Edits to an antibody Fv modelled against a TusA family sulfurtransferase

The starting design was an antibody Fv that sat across an N-terminal segment and a neighbouring helix of its target, a sulfurtransferase TusA family protein from a Thorarchaeota archaeon. All structures and effects described here were computed, and none was confirmed by experiment.

Target sequence: MTEEQPVESLDCVGLYCPQPLFQTKQAIESIGPGEILEVLADDPAAEEDIKRFVRRVGHTFISATRLSDGTMRILIKRKEN

Starting design: VH: EVQLQQSGPELVKPGASVKMSCKASGYNFTVFEMHWVKQKPGQGLEWIGYIQPLLDKTKYNEKFKGKATLTSDKSSSTAYMELSSLTSEDSAVYYCARGWIFRYWGQGTLVTVSA VL: DIVMTQSPATLSVTPGDRVSLSCRASQSINNNLHWYRQKSHESPRLLIKYASTLESGIPSRFSGSGSGSDFTLSINSVEPEDVGVYYCQNNRNLPYTFGSGTKLEIK

Structure prediction before any mutation:
């Protein structure tokens, strides 16, 4: 299984809605088209907020995986355009 | 264009402290980690730690706990590193680097500790 | 701490040579291995991320291979501008660690 290769990783652990989303909006614009952003968050709302944003704008939601410490690891890919 | 502009060289005495800066431009400063890396003259690179500026969340290499202190000022988009109780072992170039994978580096700050 | 061991320490070559630089991690870091080049009096520059993925803007003569604990940076035809010190870096685990570097020189 090919692992994804994020070029940036946001530590949003300890941040609450809407901060993980705001950070994600800023970060996705600072990586290149087709590049992957990792977001680490422990706010229960973060995954759905980010998923909704990514789909609305046209970026790609790749995955959300719960880590052993309960942190959610979210991967998104910047649209090509 | 992302740019990291570091403060100028420092000549300091043993036992003193020094605080250097890394001013970021071309992106939202609060979004990405700022890492610090040490390079002694003619030697390799050593990771010191990082600060995440939004909450001032820090992580340190255990070797540098008590030696280095990382802070930031969001209003000026500037990260700082202070080195305390300086010895000759602290003479090095110190770099700031942004992000998870270091694709952006400052130009380095030379610190020289001399009696 | 994960120790990154680079070899050789110095490599003297002629322009056009194919060269390979070795980096070994003291324990598995999967593909969390990144390569930098530092030219004299400059900051390091990212060349290769995740062992084998070329960073944008880096010439295609650079390539990387390996996973786990044994990694190689290759330059298929060295140019004079490739002179510098090459570092591998682990970001799998804290603390992040760099190899001691391989100095590439032109004869």

Numbering is sequential along each chain, and binder residues are marked VH or VL. VH Asn28, Val31 and Phe32 met the target helix around Gln26, Ala27 and Ser30, while VH Leu54 and Leu55 covered target Leu15. VH Trp100 lay along the target strand at Glu8 and Ser9. VH Lys57, Arg98 and Arg103 formed salt bridges with target Asp11, Glu8 and Glu35, respectively. VL Lys49, Tyr50 and Thr53 held the target loop from Gln5 to Val7.

The first mutant changed VH isoleucine 101 to serine and VH arginine 103 to leucine, and was predicted to impair binding severely. In CDR-H3, the isoleucine had grazed target Pro6 and Val7, while the arginine had rested on Val7 and paired with Glu35. The mutant could not be placed reliably, so the loss of that charge pair was only a possible cause. The starting design remained the working design.

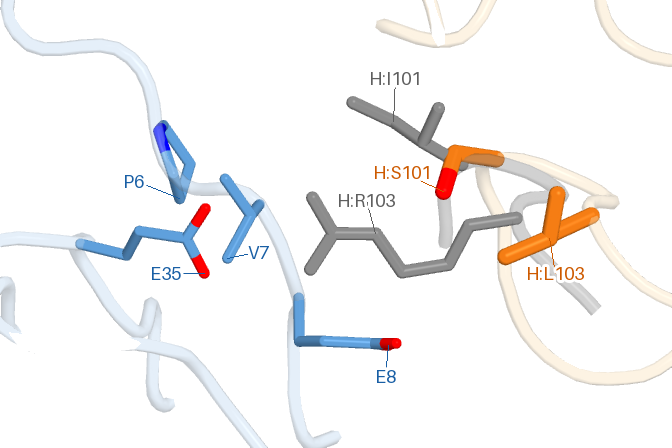
VH isoleucine 101 to serine and arginine 103 to leucine, with old side chains gray, new ones orange, and target Pro6, Val7, Glu8 and Glu35 blue. Only one of the repeated predictions is pictured each time, with dashes for its possible hydrogen bonds; a bond that most other predictions lack is treated as absent in the text.

Changing VH threonine 30 to arginine and VH isoleucine 101 to leucine was predicted to improve binding. The arginine, like the threonine, only brushed target Gln23, but the leucine settled against target Val7, perhaps because it branches farther from the backbone than isoleucine. Elsewhere, VH Val31 reached target Leu10, VH Gln52 gained a hydrogen bond to the backbone of target Asp11, and VH Trp100 exchanged its hold on target Glu8 for contact with Glu38. The effects of the edits could not be separated, and both were carried forward.

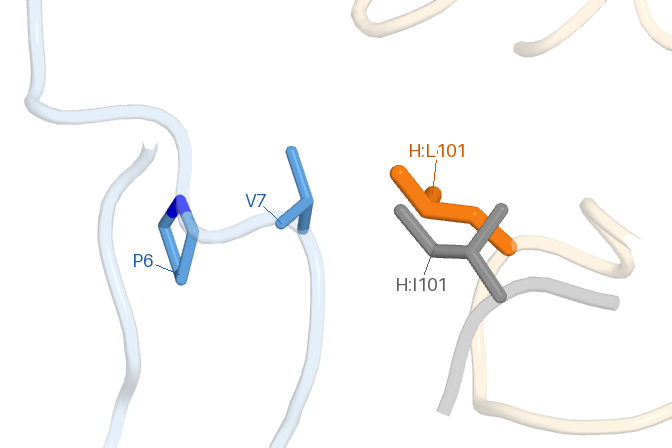
VH isoleucine 101 to leucine, beside target Pro6 and Val7.

The edit of VH tryptophan 100 to leucine was predicted to improve binding. The indole had touched target Pro6, Ser9 and Glu38, whereas leucine followed the whole stretch from Pro6 to Ser9 and restored a main-chain hydrogen bond to Glu8. The smaller hydrophobic side chain probably let CDR-H3 lie closer to the strand. Although VH Asn28 lost its packing against target Gln26, the edit entered the working design.

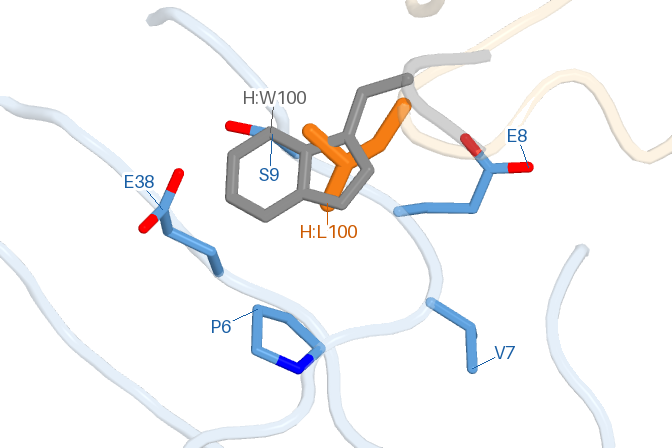
VH tryptophan 100 to leucine, with target Pro6 to Ser9 and Glu38.

A mutant combining VH glutamate 33 to lysine with VH glutamine 52 to asparagine was predicted to improve binding. The glutamate had made no lasting contact, but the lysine lay against target Asp11 and formed a salt bridge with it. The shorter amide at VH position 52 kept the bond to that aspartate's backbone, and VH Phe32 and Leu54 gained contact with target Ser9 and Cys12, respectively. Charge reversal beside an acidic residue offered a plausible explanation, though it was not tested alone. Both edits were kept.

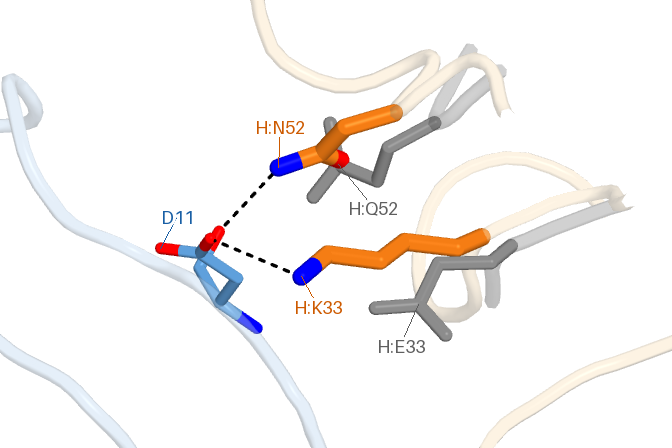
VH glutamate 33 to lysine and glutamine 52 to asparagine, around target Asp11.

Changing VH leucine 55 to valine left predicted binding about the same. The shorter CDR-H2 side chain gave up target Gly14 but still covered Leu15, suggesting that the glycine contact mattered little. The working design retained leucine.

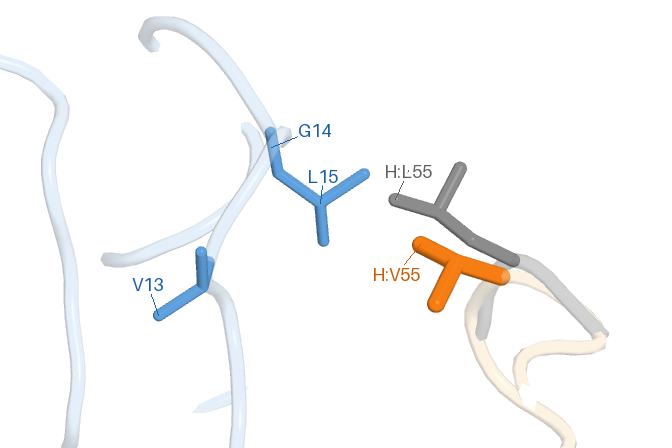
VH leucine 55 to valine, near target Val13, Gly14 and Leu15.

The edit of VH leucine 100 to serine was predicted to impair binding greatly. Serine only skimmed the target segment that leucine had covered, and the main-chain bond to target Glu8 disappeared, as did the salt bridge from VH Lys33 to target Asp11. Nonpolar bulk here appeared to steady the neighbouring contacts as well as its own, and leucine stayed.

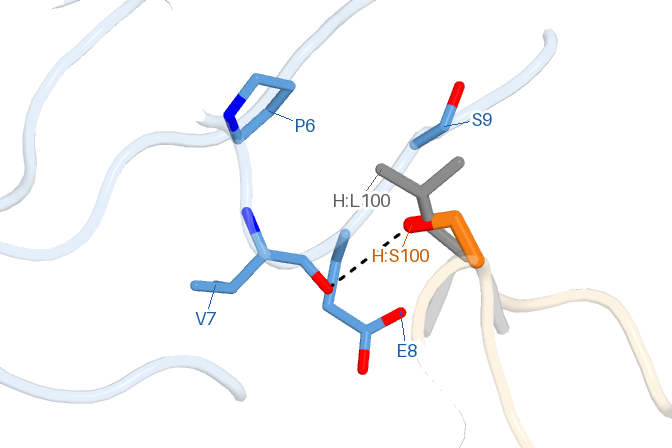
VH leucine 100 to serine, along target Pro6 to Ser9.

Changing VH leucine 55 to phenylalanine was predicted to impair binding and was not adopted. Like valine, the ring kept target Leu15 and lost Gly14, but this time VH Leu54 also lost target Cys12. The site seemed to tolerate a smaller side chain more readily than a bulky one that could disturb its neighbour.

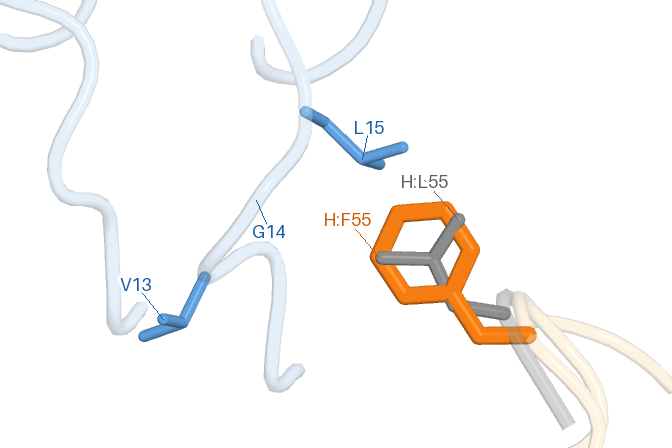
VH leucine 55 to phenylalanine, near target Val13, Gly14 and Leu15.

The next mutant, VH phenylalanine 32 to leucine with VH leucine 100 to asparagine, was predicted to impair binding. The phenylalanine had spanned the target's strand and helix, whereas its replacement reached only Glu8. The polar asparagine made only glancing contact with target Glu8 and Ser9. VH Lys33 and Asn52 both released target Asp11, and a new bond from VH Arg98 to the backbone of target Ser30 evidently did not compensate. Neither edit was kept.

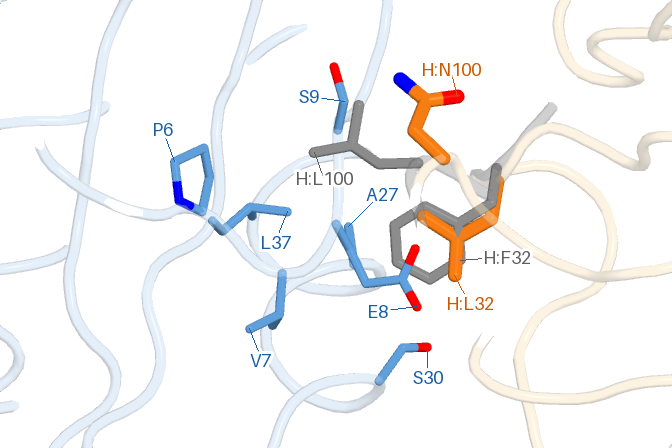
VH phenylalanine 32 to leucine and leucine 100 to asparagine, with target Pro6 to Ser9, Ala27 and Ser30.

Editing VH lysine 33 to arginine and VH lysine 57 to histidine made no appreciable difference to predicted binding. Arginine preserved the salt bridge to target Asp11, suggesting that either positive side chain could serve. VH Lys57 had by now lost its original pairing with that aspartate and merely brushed target Val13, as did histidine. The working design was unchanged.

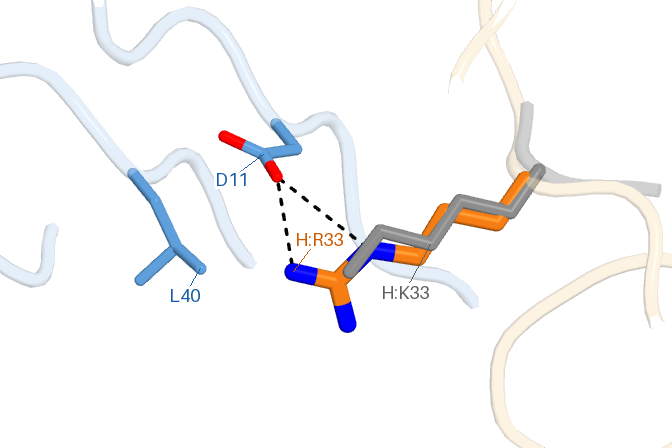
VH lysine 33 to arginine, with target Asp11 and Leu40.

Together, VH glycine 99 to leucine and VH arginine 103 to tyrosine were predicted to impair binding severely and were discarded. Tyrosine could not supply the charge that had paired with target Glu35, and leucine may have crowded the loop where glycine had lightly touched target Glu8. Both explanations were tentative because no dependable binding arrangement emerged.

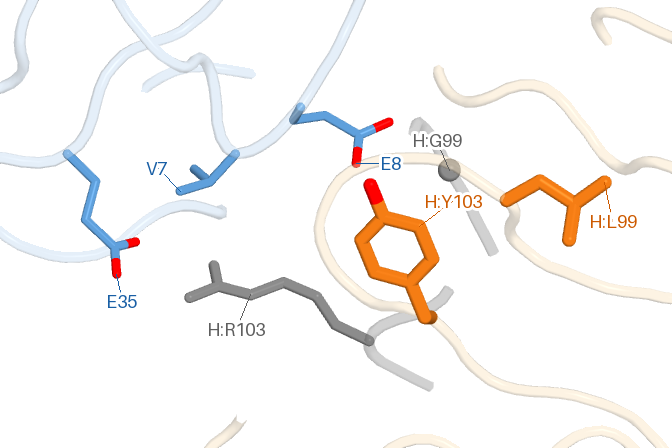
VH glycine 99 to leucine and arginine 103 to tyrosine, with target Val7, Glu8 and Glu35.

A mutant carrying VH valine 31 to glutamine and VH leucine 54 to valine was predicted to impair binding. Where VH Val31 had rested on target Ala27, glutamine also reached Leu10 and hydrogen-bonded to Gln23 and Gln26. The shortened VH residue 54, however, lost target Cys12 and Gln23 and kept only Leu15. The new polar bonds, which must compete with water, may not have repaid the lost packing. The pair was dropped.

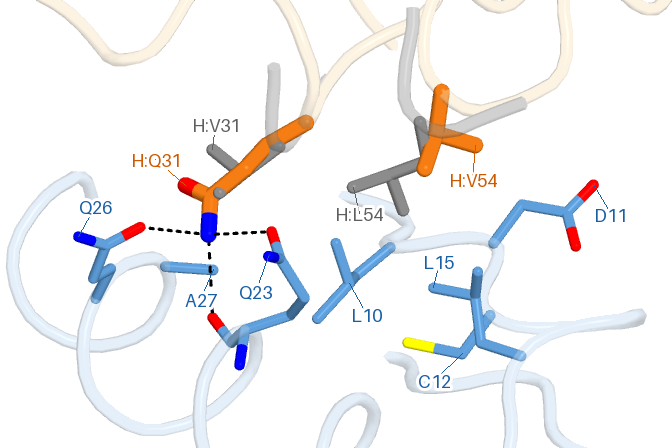
VH valine 31 to glutamine and leucine 54 to valine, with target Leu10, Cys12, Leu15, Gln23, Gln26 and Ala27.

Changing VH lysine 57 to alanine and VL tyrosine 50 to isoleucine was predicted to impair binding, and neither edit was retained. Alanine removed only a marginal contact with target Val13. In CDR-L2, isoleucine still touched target Gln5 but lost the tyrosine's packing against Pro6 and its hydrogen bond to that residue's backbone. VL Thr53 and VH Arg103 also let go of target Gln5 and Val7, respectively. A looser hold on this loop was the likelier cause, despite a new salt bridge between VL Lys49 and target Glu35.

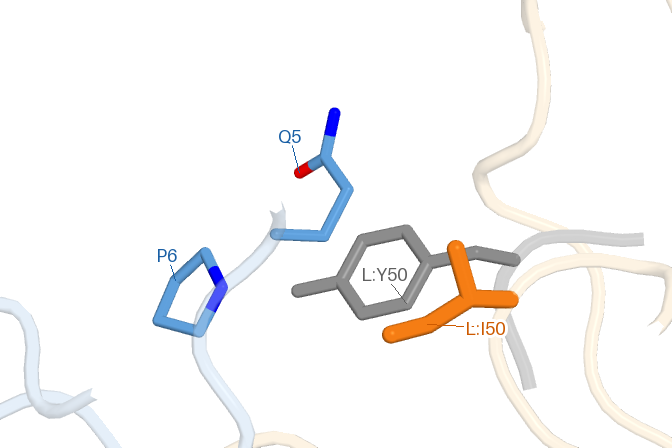
VL tyrosine 50 to isoleucine, beside target Gln5 and Pro6.

The combination of VH lysine 57 to leucine and VL asparagine 31 to arginine was predicted to impair binding greatly and was set aside. Leucine lost the lysine's faint contact with target Val13, and arginine grazed target Gln5 much as asparagine had. These small differences did not explain the result.

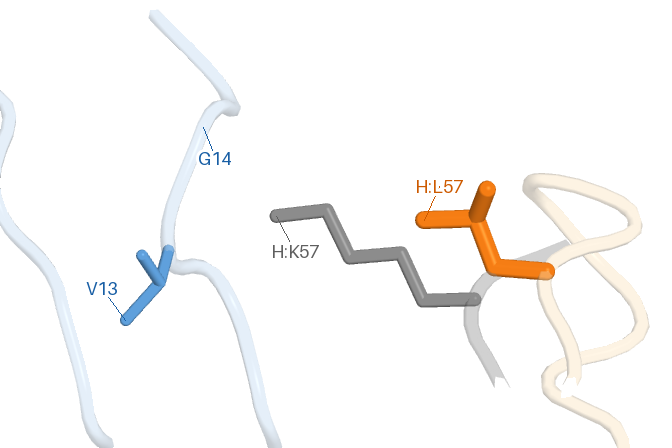
VH lysine 57 to leucine, near target Val13 and Gly14.

The single edit of VH phenylalanine 32 to proline was predicted to impair binding. Of the ring's contacts with target Glu8, Ser9, Ala27 and Ser30, only a slight touch on Glu8 remained, and VH Lys33 lost its salt bridge to target Asp11. Proline lacked the reach of the ring and may also have distorted CDR-H1. Phenylalanine stayed.

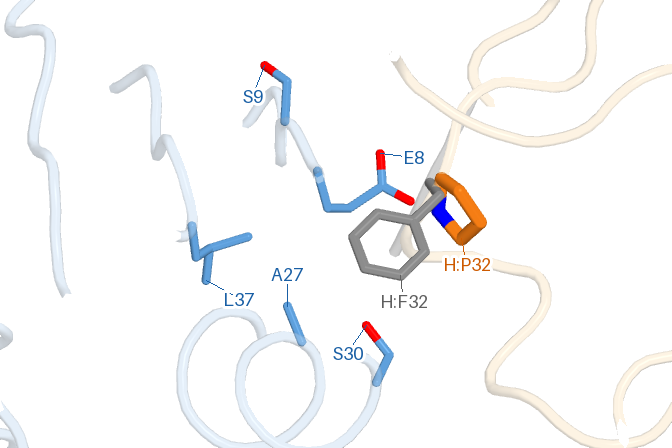
VH phenylalanine 32 to proline, with target Glu8, Ser9, Ala27, Ser30 and Leu37.

Editing VH leucine 101 to methionine and VL tyrosine 50 to glutamine was predicted to impair binding. Methionine maintained the contact with target Val7. Glutamine bonded to the backbone of target Gln5 and Pro6 but no longer lay against the proline, and the surrounding contacts shifted as they had in the mutant with VL Ile50. This suggested that hydrogen bonds could not replace the aromatic surface, although methionine may have contributed. Neither edit was carried forward.

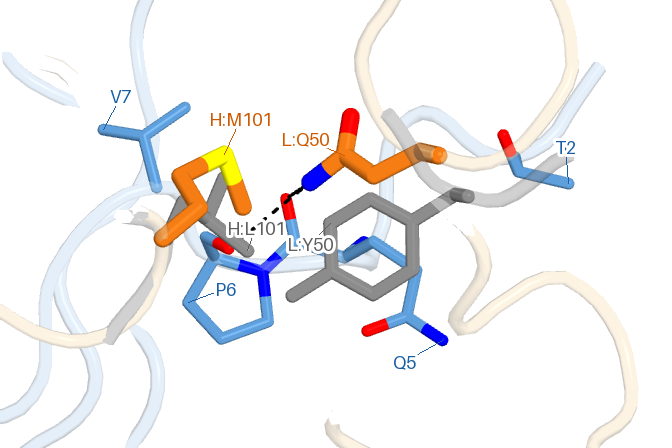
VL tyrosine 50 to glutamine and VH leucine 101 to methionine, with target Thr2, Gln5, Pro6 and Val7.

A mutant with VH phenylalanine 32 to tryptophan and VL tyrosine 50 to asparagine was predicted to impair binding severely. Tryptophan held target Glu8, Ser9 and Ala27 but lost Ser30, while VH Val31 moved from target Ala27 to Leu10 and Gln23, as though the larger ring had displaced CDR-H1. Asparagine kept target Gln5 but lost Pro6. Either edit could have been responsible, and both were discarded.

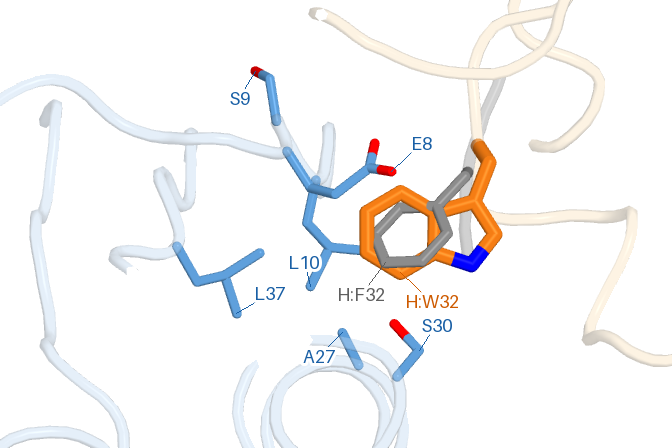
VH phenylalanine 32 to tryptophan, with target Glu8 to Leu10, Ala27, Ser30 and Leu37.

Changing VH arginine 98 to threonine and VL tyrosine 50 to glutamine was predicted to impair binding greatly, leaving the working design as it was. Threonine abolished the salt bridge to target Glu8, glutamine again bonded to the target backbone without covering Pro6, and CDR-H1 lost some packing. The decline exceeded that of the earlier VL Gln50 mutant, which pointed to a role for the arginine without isolating it.

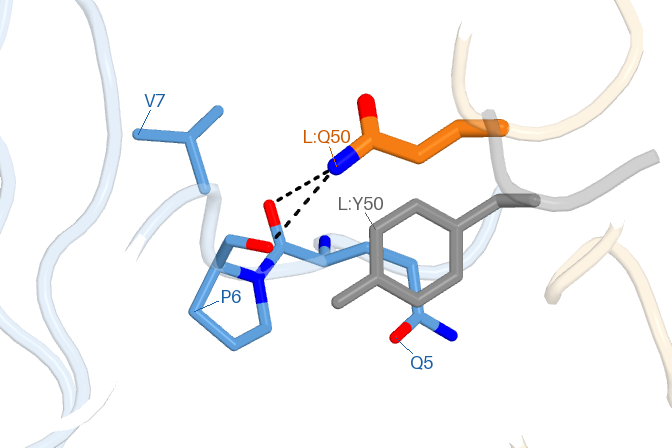
VL tyrosine 50 to glutamine, beside target Gln5, Pro6 and Val7.

The best design overall carried VH threonine 30 to arginine, glutamate 33 to lysine, glutamine 52 to asparagine, tryptophan 100 to leucine and isoleucine 101 to leucine, with VL unchanged. It was predicted to bind far better than the starting design, and its interface was modelled with confidence.

Final design: VH: EVQLQQSGPELVKPGASVKMSCKASGYNFRVFKMHWVKQKPGQGLEWIGYINPLLDKTKYNEKFKGKATLTSDKSSSTAYMELSSLTSEDSAVYYCARGLLFRYWGQGTLVTVSA VL: DIVMTQSPATLSVTPGDRVSLSCRASQSINNNLHWYRQKSHESPRLLIKYASTLESGIPSRFSGSGSGSDFTLSINSVEPEDVGVYYCQNNRNLPYTFGSGTKLEIK

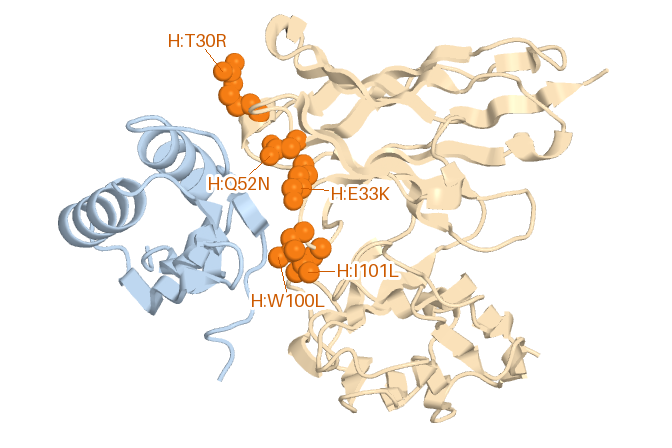
The whole final complex, with the target pale blue, the binder pale orange and side chains that differ from the start as orange spheres.

For this target, the predictions favored close packing along Gln5 to Ser9, supplied by medium-sized hydrophobic residues at VH positions 100 and 101 and by VL Tyr50, which offered both a ring and a hydrogen bond. They favored phenylalanine at VH position 32 to span strand and helix, and aliphatic residues over target Leu15, with leucine at VH position 54 and leucine or valine at 55. The better designs also set positive charges against the target's acids: VH Lys33 or Arg33 against Asp11, VH Arg98 against Glu8, and VH Arg103 against Glu35. Single edits argued against serine or tryptophan at VH position 100, proline at 32 and phenylalanine at 55. Paired edits argued, less directly, against removing the CDR-H3 arginines or replacing VL Tyr50, and against giving up close packing in exchange for extra hydrogen bonds.